Mutating a nanobody against a histidine kinase

The target was a histidine kinase, possibly a single domain of it: MDQATAQELLKLIHSIADPCEDIIAKAGVLAGDPSQPPEIQQASADLAATVEQLFQIAHYIMNATPRL

The starting binder was a 121-residue nanobody: QVQLVESGGGMVQPGGSLRLSCAASGFTFSDYFMSWVRRAPGKGPEWVSVIAKGNSLKSYADSVEGRFTISRDNAKNTLYLQMNSLKPEDTALYYCAREDVDDYYDGLSYWGQGTQVTVSS

In silico complex, binder last:
């Protein structure tokens, strides 16, 4: 991966971090709310886990670029 | 002046636990992704873990996944690494680092002096 592309991806990962944390926080509230239907509680837990995994994979891709 | 100071290293037997700390100063800690990097004897640096600005977005190297937990306390300007189920392969000098982004990305721009972790029987 060329360095300019890696830099752009890193900047994008940094720019979405705050919205992603907010999604995780709000999805966690729904996942733990017994007044919600069980399918909504499960989908909310899945959403939070998916956003966490997206960050892990995106940052793993950045590790393929020499930076240490 | 950016300053990162690691502490909490030591000697432990295989299977043991340690918690590393990194005290940050000279910048707005809560604005930056933070990482742990380690350097084993005779090897180059190995990325261990990264955390975004809060405690929800984290990533780990395969070699430590499930055993290490990165966390941060933005009110105390401190980064942590909880290391459980330690193995001899985890023996290294551990550094905390600030992740910067700019037009000439070089990854981790500021490093501390490191704290030594030694795992041996």
């Amino acid at each position: 991966m060329d360095q300019a592309t890696a830099q752009e991806l890193l900047k994008l990962i940094h720019s979405i971090a705050d919205p992603c944390e907010d999604i995780i926080a709000k999805a966690g509230v729904l996942a733990g709310d017994p007044s919600q239907p069980p399918e909504i509680q499960q989908a909310s837990a899945d959403l939070a886990a998916t956003v966490e995994q997206l960050f892990q994979i995106a940052h793993y891709i950045m590790n393929a670029t020499p930076r240490l | 002046q950016v300053q990162l100071v690691e502490s909490g290293g030591g000697m432990v037997q295989p299977g043991g636990s340690l918690r590393l700390s990194c005290a940050a100063s000279g910048f707005t800690f809560s604005d930056y992704f933070m990482s742990w990097v380690r350097r084993a004897p005779g090897k180059g640096p190995e990325w261990v873990s990264v955390i975004a600005k809060g405690n929800s977005l984290k990533s780990y190297a395969d070699s430590v996944e499930g055993r290490f937990t990165i966390s941060r306390d933005n009110a105390k300007n401190t980064l942590y690494l909880q290391m459980n189920s330690l193995k001899p392969e985890d023996t290294a000098l551990y550094y905390c680092a600030r992740e910067d982004v700019d037009d000439y990305y070089d990854g981790l721009s500021y490093w501390g002096q490191g704290t030594q972790v030694t795992v041996s029987s």

The site was mostly helical, with target Ala17, Ile24 and Phe55 forming a hydrophobic patch bordered by His14, Asp18, Glu21 and His59. Binder Phe33 in CDR1 and Leu57 in CDR2 covered the patch, while CDR3 reached target Gln7, Lys11 and Arg67. Numbering is sequential along each chain, without an antibody scheme. All structures and outcomes were computed, and none was checked by experiment.

Trial 1 put alanine in place of Val50 in CDR2 and Val101 in CDR3, glutamate in place of Asp102 and phenylalanine in place of Asp103. Val50 had touched target Phe55 and His59, and Val101 target Lys11 and His14. The variant's predicted binding paralleled the running best, so the start stayed. Ala50 kept its partners and Ala101 traded packing for a backbone hydrogen bond to target Gln7, perhaps an even exchange.

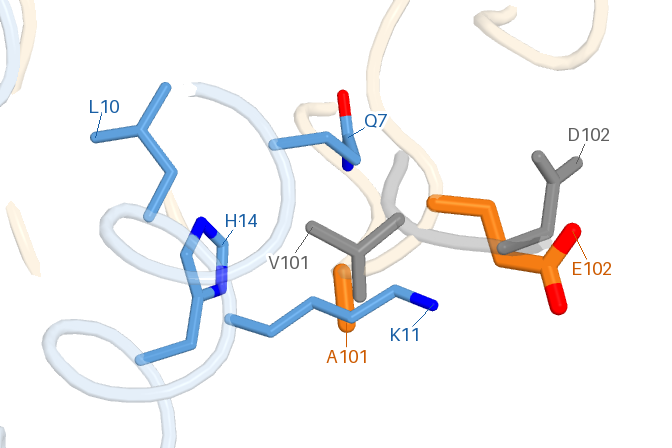
Alanine at 101 and glutamate at 102 near target Gln7 and Lys11, with old side chains gray, new ones orange and target residues blue. Only one of the repeated predictions is pictured each time, with dashes for its possible hydrogen bonds; the discussion ignores those that don't recur across predictions.

Trial 2 put threonine in place of Ser56, serine in place of Asp103 and tryptophan in place of Tyr105. Ser56 had rested on target Ile24, and Tyr105 on target Gln7 and Arg67. Versus the running best, this was predicted to bind about equally well and was not kept. Thr56 added target Glu52 and Trp105 moved toward target Gln3 and Ala6, but packing lost elsewhere in CDR2 may have offset that.

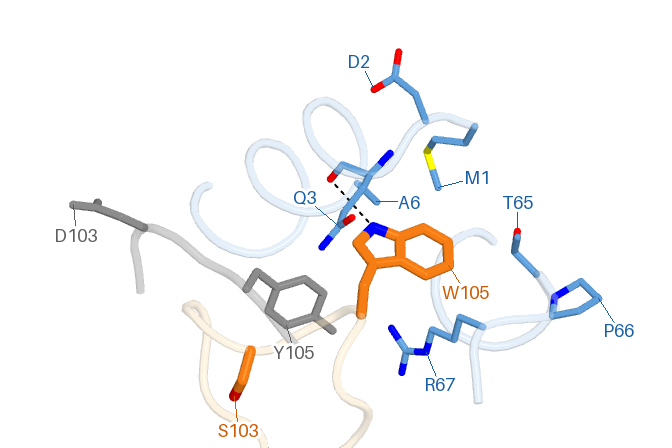
Tryptophan at 105 and serine at 103 near target Gln3 and Arg67, with the old binder overlaid on the new pose.

Trial 3 put isoleucine in place of both Gly54 and Leu57, lysine in place of Ser56 and glutamate in place of Asp103. Gly54's backbone had hydrogen-bonded to target Glu21. The change was modelled as affinity-reducing, and no reliable pose emerged. Two beta-branched residues may have strained CDR2.

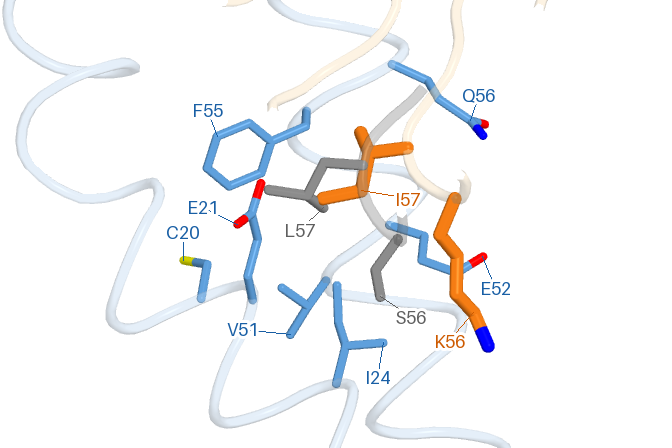
Isoleucine at 57 and lysine at 56, with target Glu21, Ile24 and Phe55.

Trial 4 put histidine in place of Lys58, leucine in place of Ser59 and asparagine in place of Asp102. Only Ser59 had been well engaged, against target Phe55 and Gln56. Predicted binding underperformed the running best. The pose was uncertain, though leucine could not have kept serine's hydrogen bond to the target backbone.

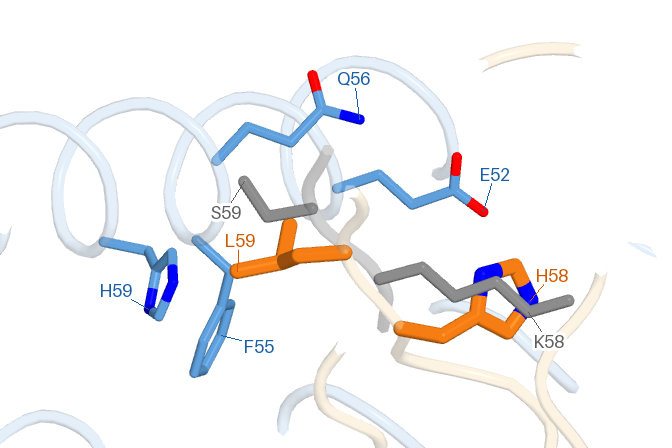
Leucine at 59 and histidine at 58, with target Phe55 and Gln56.

Trial 5 put tryptophan in place of Phe33, glycine in place of Asp100, aspartate in place of Tyr105 and phenylalanine in place of Asp106. Phe33 had covered target Ile13, His14, Ala17 and Phe55, while neither original aspartate had a steady partner. It was expected to bind about as well as the running best, which stood. Trp33 added target His59 and Phe106 found target Gln7, Leu10 and Lys11, possibly compensating for the lost tyrosine.

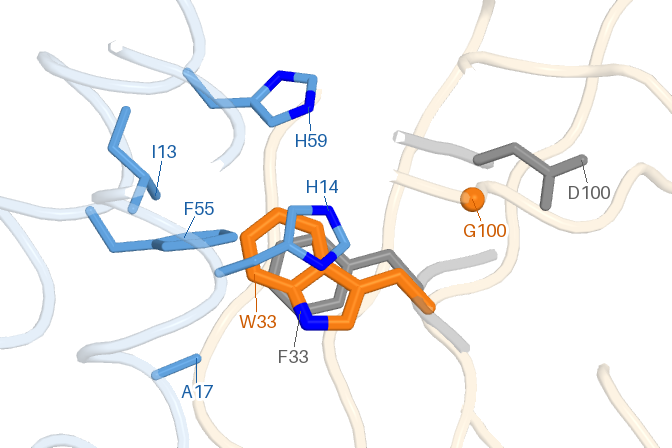
Tryptophan at 33 and glycine at 100, with target His14, Phe55 and His59.

Trial 6 put glycine in place of Asn55, arginine in place of Ser56 and tyrosine in place of Leu57. The leucine had nestled among target Ala17, Cys20, Glu21, Ile24 and Phe55. Computed affinity fell, with no dependable pose. Tyrosine may have been too large for that hollow.

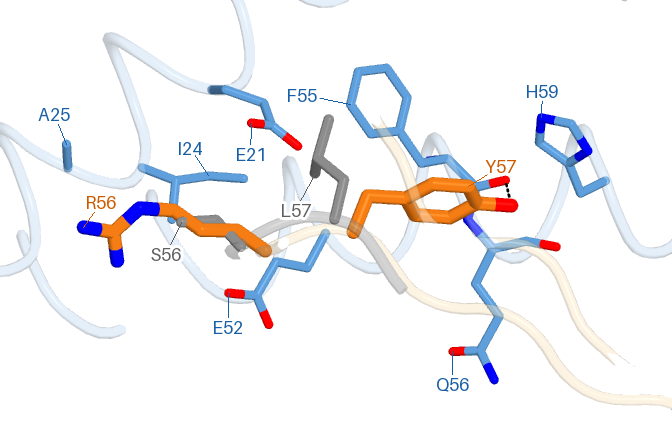
Tyrosine at 57 and arginine at 56, with target Glu21, Ile24 and Phe55.

Trial 7 put asparagine in place of Phe33 and Asp103, tyrosine in place of Leu57 and threonine in place of Ser59. All but Asp103 had touched target Phe55. Predicted binding fell far below the running best. The pose was unresolved, but replacing both main hydrophobic contacts probably left the patch poorly covered.

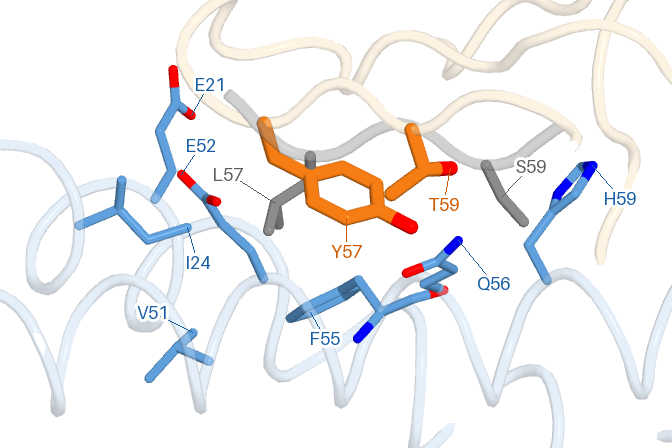
Tyrosine at 57 and threonine at 59, with target Ile24, Phe55 and Gln56.

Trial 8 put tryptophan in place of Phe33, tyrosine in place of Ala52, glutamate in place of Asp102 and aspartate in place of Tyr105. Phe33 and Ala52 had shared target Phe55. Versus the running best, it was predicted to bind worse. Two enlarged side chains may have crowded each other, though there was no trustworthy pose to confirm it.

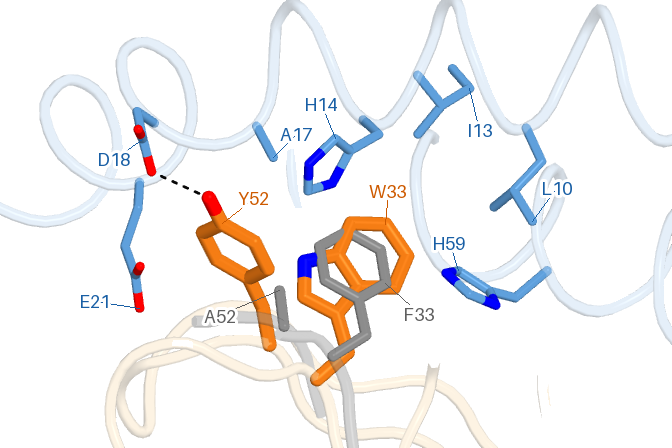
Tryptophan at 33 and tyrosine at 52, with target His14 and Ala17.

Trial 9 put arginine in place of both Lys53 and Ser56 in CDR2. Lys53 had formed a salt bridge with target Asp18, and Ser56 had touched target Ile24. The change was modelled as affinity-enhancing and became the running best. Arg53 kept the bridge and added a hydrogen bond to the backbone of target His14. Arg56 lay across target Ile24 and Ala25, its backbone bonding to target Glu21. Long, positive side chains plausibly suited this acidic edge, although neither mutation was tested alone.

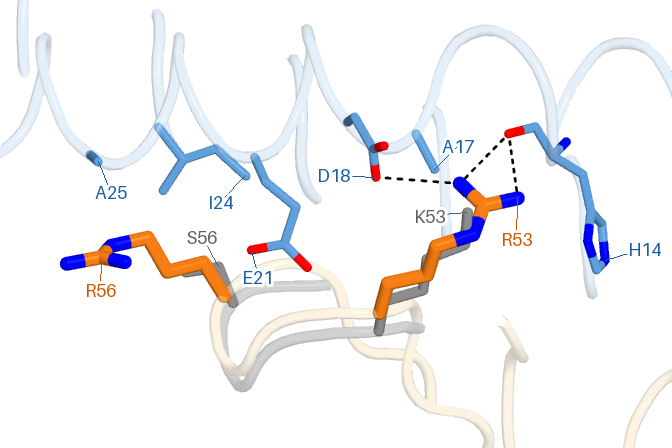
Arginines at 53 and 56, with target Asp18, Glu21 and Ile24.

Trial 10 put tryptophan in place of Phe33, lysine in place of Arg53, aspartate in place of Asn55 and serine in place of Arg56. The arginines had lined the acidic edge, and Asn55 had grazed target Glu21. Predicted binding underperformed the running best. Trp33 kept the same partners, but Lys53 made no salt bridge and Ser56 missed target Ala25. Those losses, plus a negative charge beside target Glu21, were the likely cost.

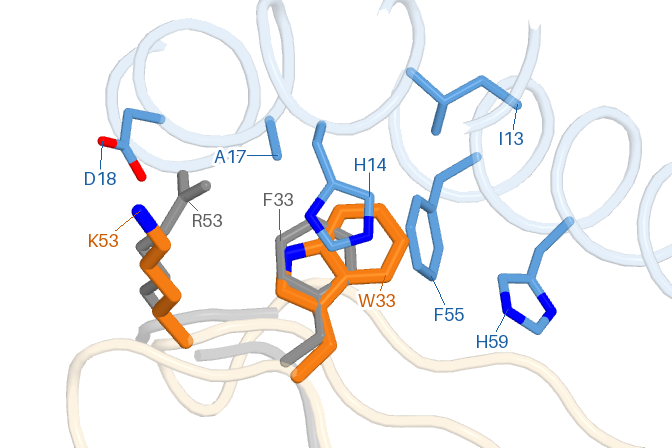
Tryptophan at 33 and lysine at 53, with target His14, Asp18 and Phe55.

Trial 11 put arginine in place of Phe33, serine in place of Arg53, phenylalanine in place of Ser59 and tyrosine in place of Leu108. Phe33 and Ser59 had touched target Phe55, and Arg53 target Asp18. It was expected to bind far worse than the running best. No pose was convincing, perhaps because a charge now faced the hydrophobic patch and the salt bridge was gone.

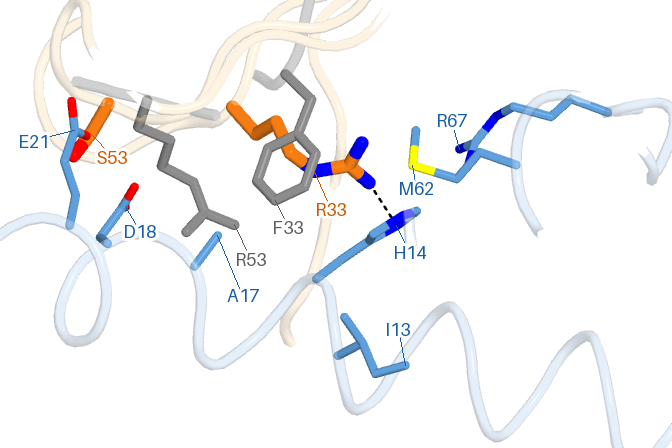
Arginine at 33 and serine at 53, with target His14, Ala17 and Asp18.

Trial 12 put isoleucine in place of Phe33, leucine in place of Ala52, glutamate in place of Asp103 and phenylalanine in place of Tyr105. The first two had both met target Phe55, while the CDR3 pair had little contact. Computed affinity dropped sharply and the pose was unreliable. Branched aliphatic groups may have been poor substitutes for a flat ring beside target His14.

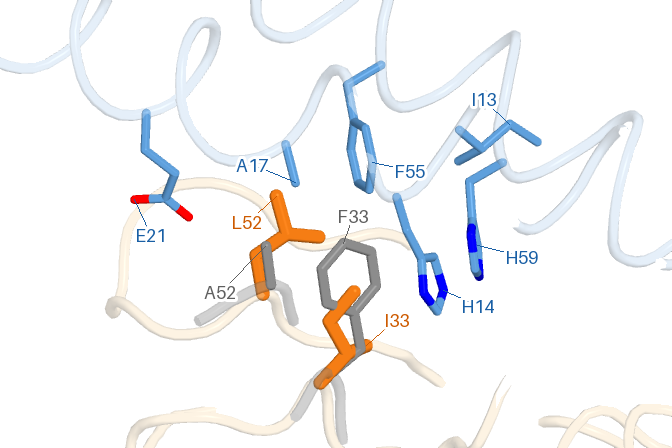
Isoleucine at 33 and leucine at 52, with target His14, Ala17 and Phe55.

Trial 13 put tyrosine in place of Ala52, serine in place of Asn55, isoleucine in place of Leu57 and glutamate in place of Gly107. Ala52 and Leu57 had sat on the patch, and Gly107 had no steady partner. Predicted binding outperformed the running best, and all four mutations were carried forward. Tyr52 hydrogen-bonded to target His14 and covered target Ala17 and Phe55, while binder Phe33 gave up some packing. Ser55's backbone bonded to target Glu21, Ile57 retained most of leucine's contacts, and framework Trp47 gained backbone hydrogen bonds to target His59 and Asn63. Tyr52 and Ile57 had each appeared in a losing combination, so their value probably depended on their neighbors.

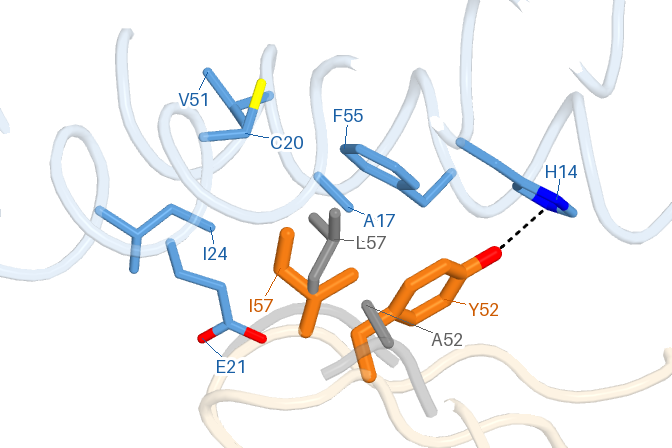
Isoleucine at 57 and tyrosine at 52, with target His14, Ile24 and Phe55.

Trial 14 put serine in place of Arg56, glycine in place of Tyr104 and phenylalanine in place of Asp106. Arg56 had covered target Ile24 and Ala25, and Tyr104 target Leu10, Met62 and Arg67. Versus the running best, it was predicted to bind far worse. Phe106 reached target His14 and Arg67, but Gly104 made almost no contact, Ser56 lost target Ala25 and binder Trp47 lost its hydrogen bonds. Removing two large side chains likely loosened both ends of the interface.

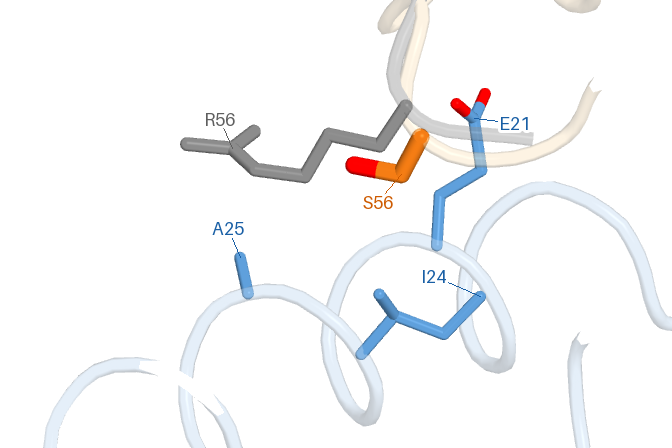
Serine at 56, with target Glu21, Ile24 and Ala25.

Trial 15 put serine in place of Glu99, glutamate in place of Tyr105 and phenylalanine in place of Asp106, all in CDR3. Glu99 had formed a salt bridge with target Arg67, and Tyr105 had spread over target residues including Gln7, Leu10 and Arg67. The change was modelled as affinity-enhancing and became the running best. Ser99 and Glu105 had no lasting contacts, but Phe106 settled against target His14 and Met62, and binder Glu107 now paired with target Arg67. Burying the ring may have helped here, though Phe106 had not been enough in trials 5 and 14.

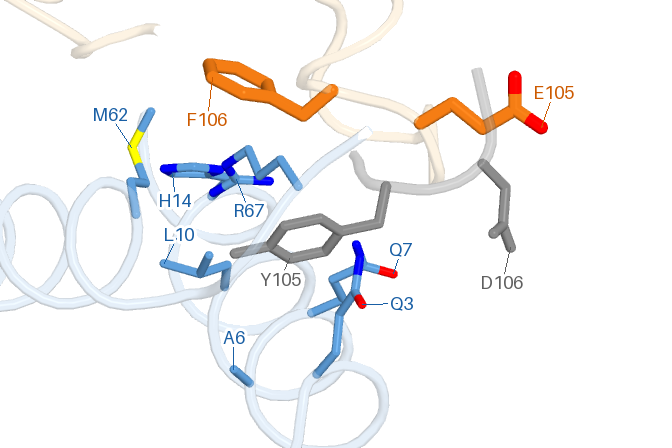
Glutamate at 105 and phenylalanine at 106, with target His14, Met62 and Arg67.

Trial 16 put tyrosine in place of Ser59, tryptophan in place of Phe106 and methionine in place of Leu108. Ser59 had hydrogen-bonded to target His59, Phe106 had met target His14 and Met62, and Leu108 target Leu68. Predicted binding fell far short of the running best. The pose shifted, with Tyr59 against target Ala58, His59 and Met62, and Trp106 over on target Leu68. Extra bulk probably displaced the binder, whose Trp47 lost its hydrogen bonds.

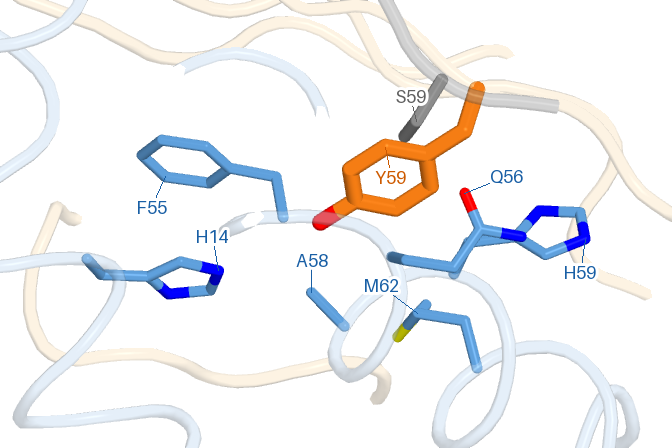
Tyrosine at 59, with target Ala58, His59 and Met62.

Trial 17 put tyrosine in place of both Phe33 and Val101, and valine in place of Ile57. Phe33 had touched target His14 and Ala17, Val101 target Ser15, and Ile57 target Cys20, Glu21, Ile24 and Phe55. It was expected to bind far worse than the running best. Val57 lost target Cys20 and Ile24, both tyrosines converged on target His14, and binder Trp47's hydrogen bonds disappeared. An underfilled hollow and crowding at the histidine were both plausible causes.

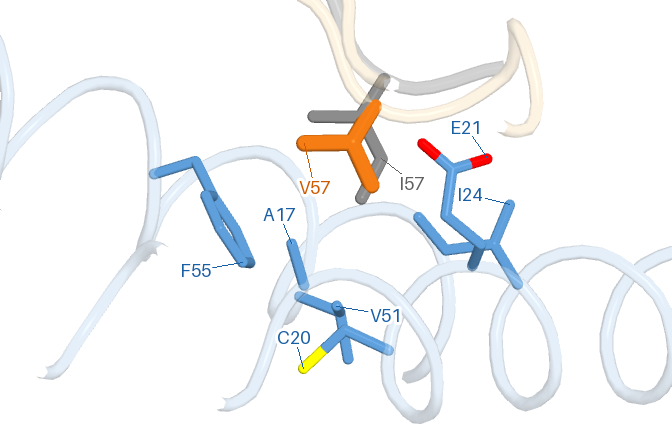
Valine at 57, with target Cys20, Ile24 and Phe55.

Trial 18 put tyrosine in place of both Ser59 and Glu107, the partners of target His59 and Arg67 respectively. The change was computed to be strongly affinity-reducing. Tyr59 bonded to the backbone of target Phe55, but the pose shifted, and both the salt bridge and binder Trp47's hydrogen bonds vanished. The resemblance to trial 16 suggested that binder position 59 had little room.

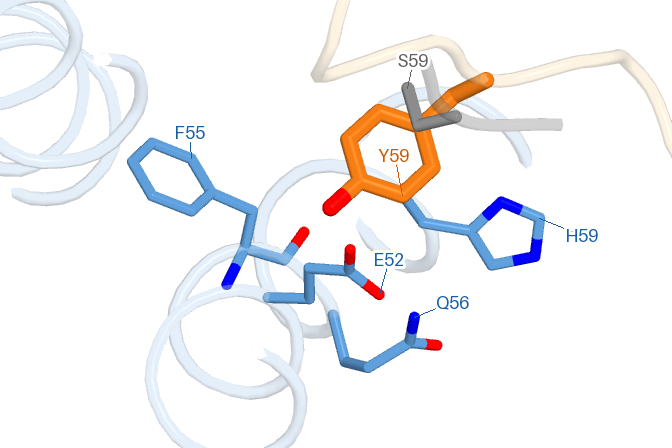
Tyrosine at 59, with target Phe55, Gln56 and His59.

The overall best came from trial 15, carried the mutations of trials 9 and 13, and was predicted to bind far better than the start, with a confidently modelled interface: QVQLVESGGGMVQPGGSLRLSCAASGFTFSDYFMSWVRRAPGKGPEWVSVIYRGSRIKSYADSVEGRFTISRDNAKNTLYLQMNSLKPEDTALYYCARSDVDDYEFELSYWGQGTQVTVSS

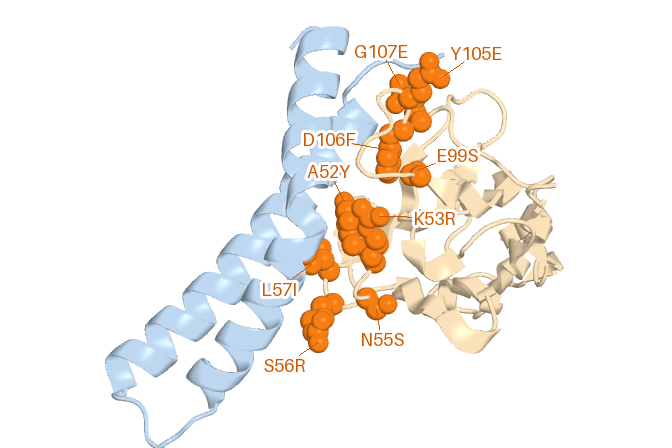
The final complex, with the target pale blue, the binder pale orange and side chains that differ from the start as orange spheres.

The predictions favored an interface centered on CDR2, with binder Phe33, Tyr52 and Ile57 covering target His14 and the hydrophobic patch. At the acidic edge they favored arginines at binder positions 53 and 56, with the backbone of 54 to 57 bonding to target Glu21. On the other side, they favored a small, polar Ser59 and framework Trp47 against target His59, binder Phe106 against target His14 and Met62, and an acidic partner for target Arg67.

They disfavored variants that removed the ring at binder position 33, put tyrosine or valine at 57, enlarged 59, or stripped Arg56 and Tyr104 together. Since mutations always came in groups, these preferences are best read as features of combinations.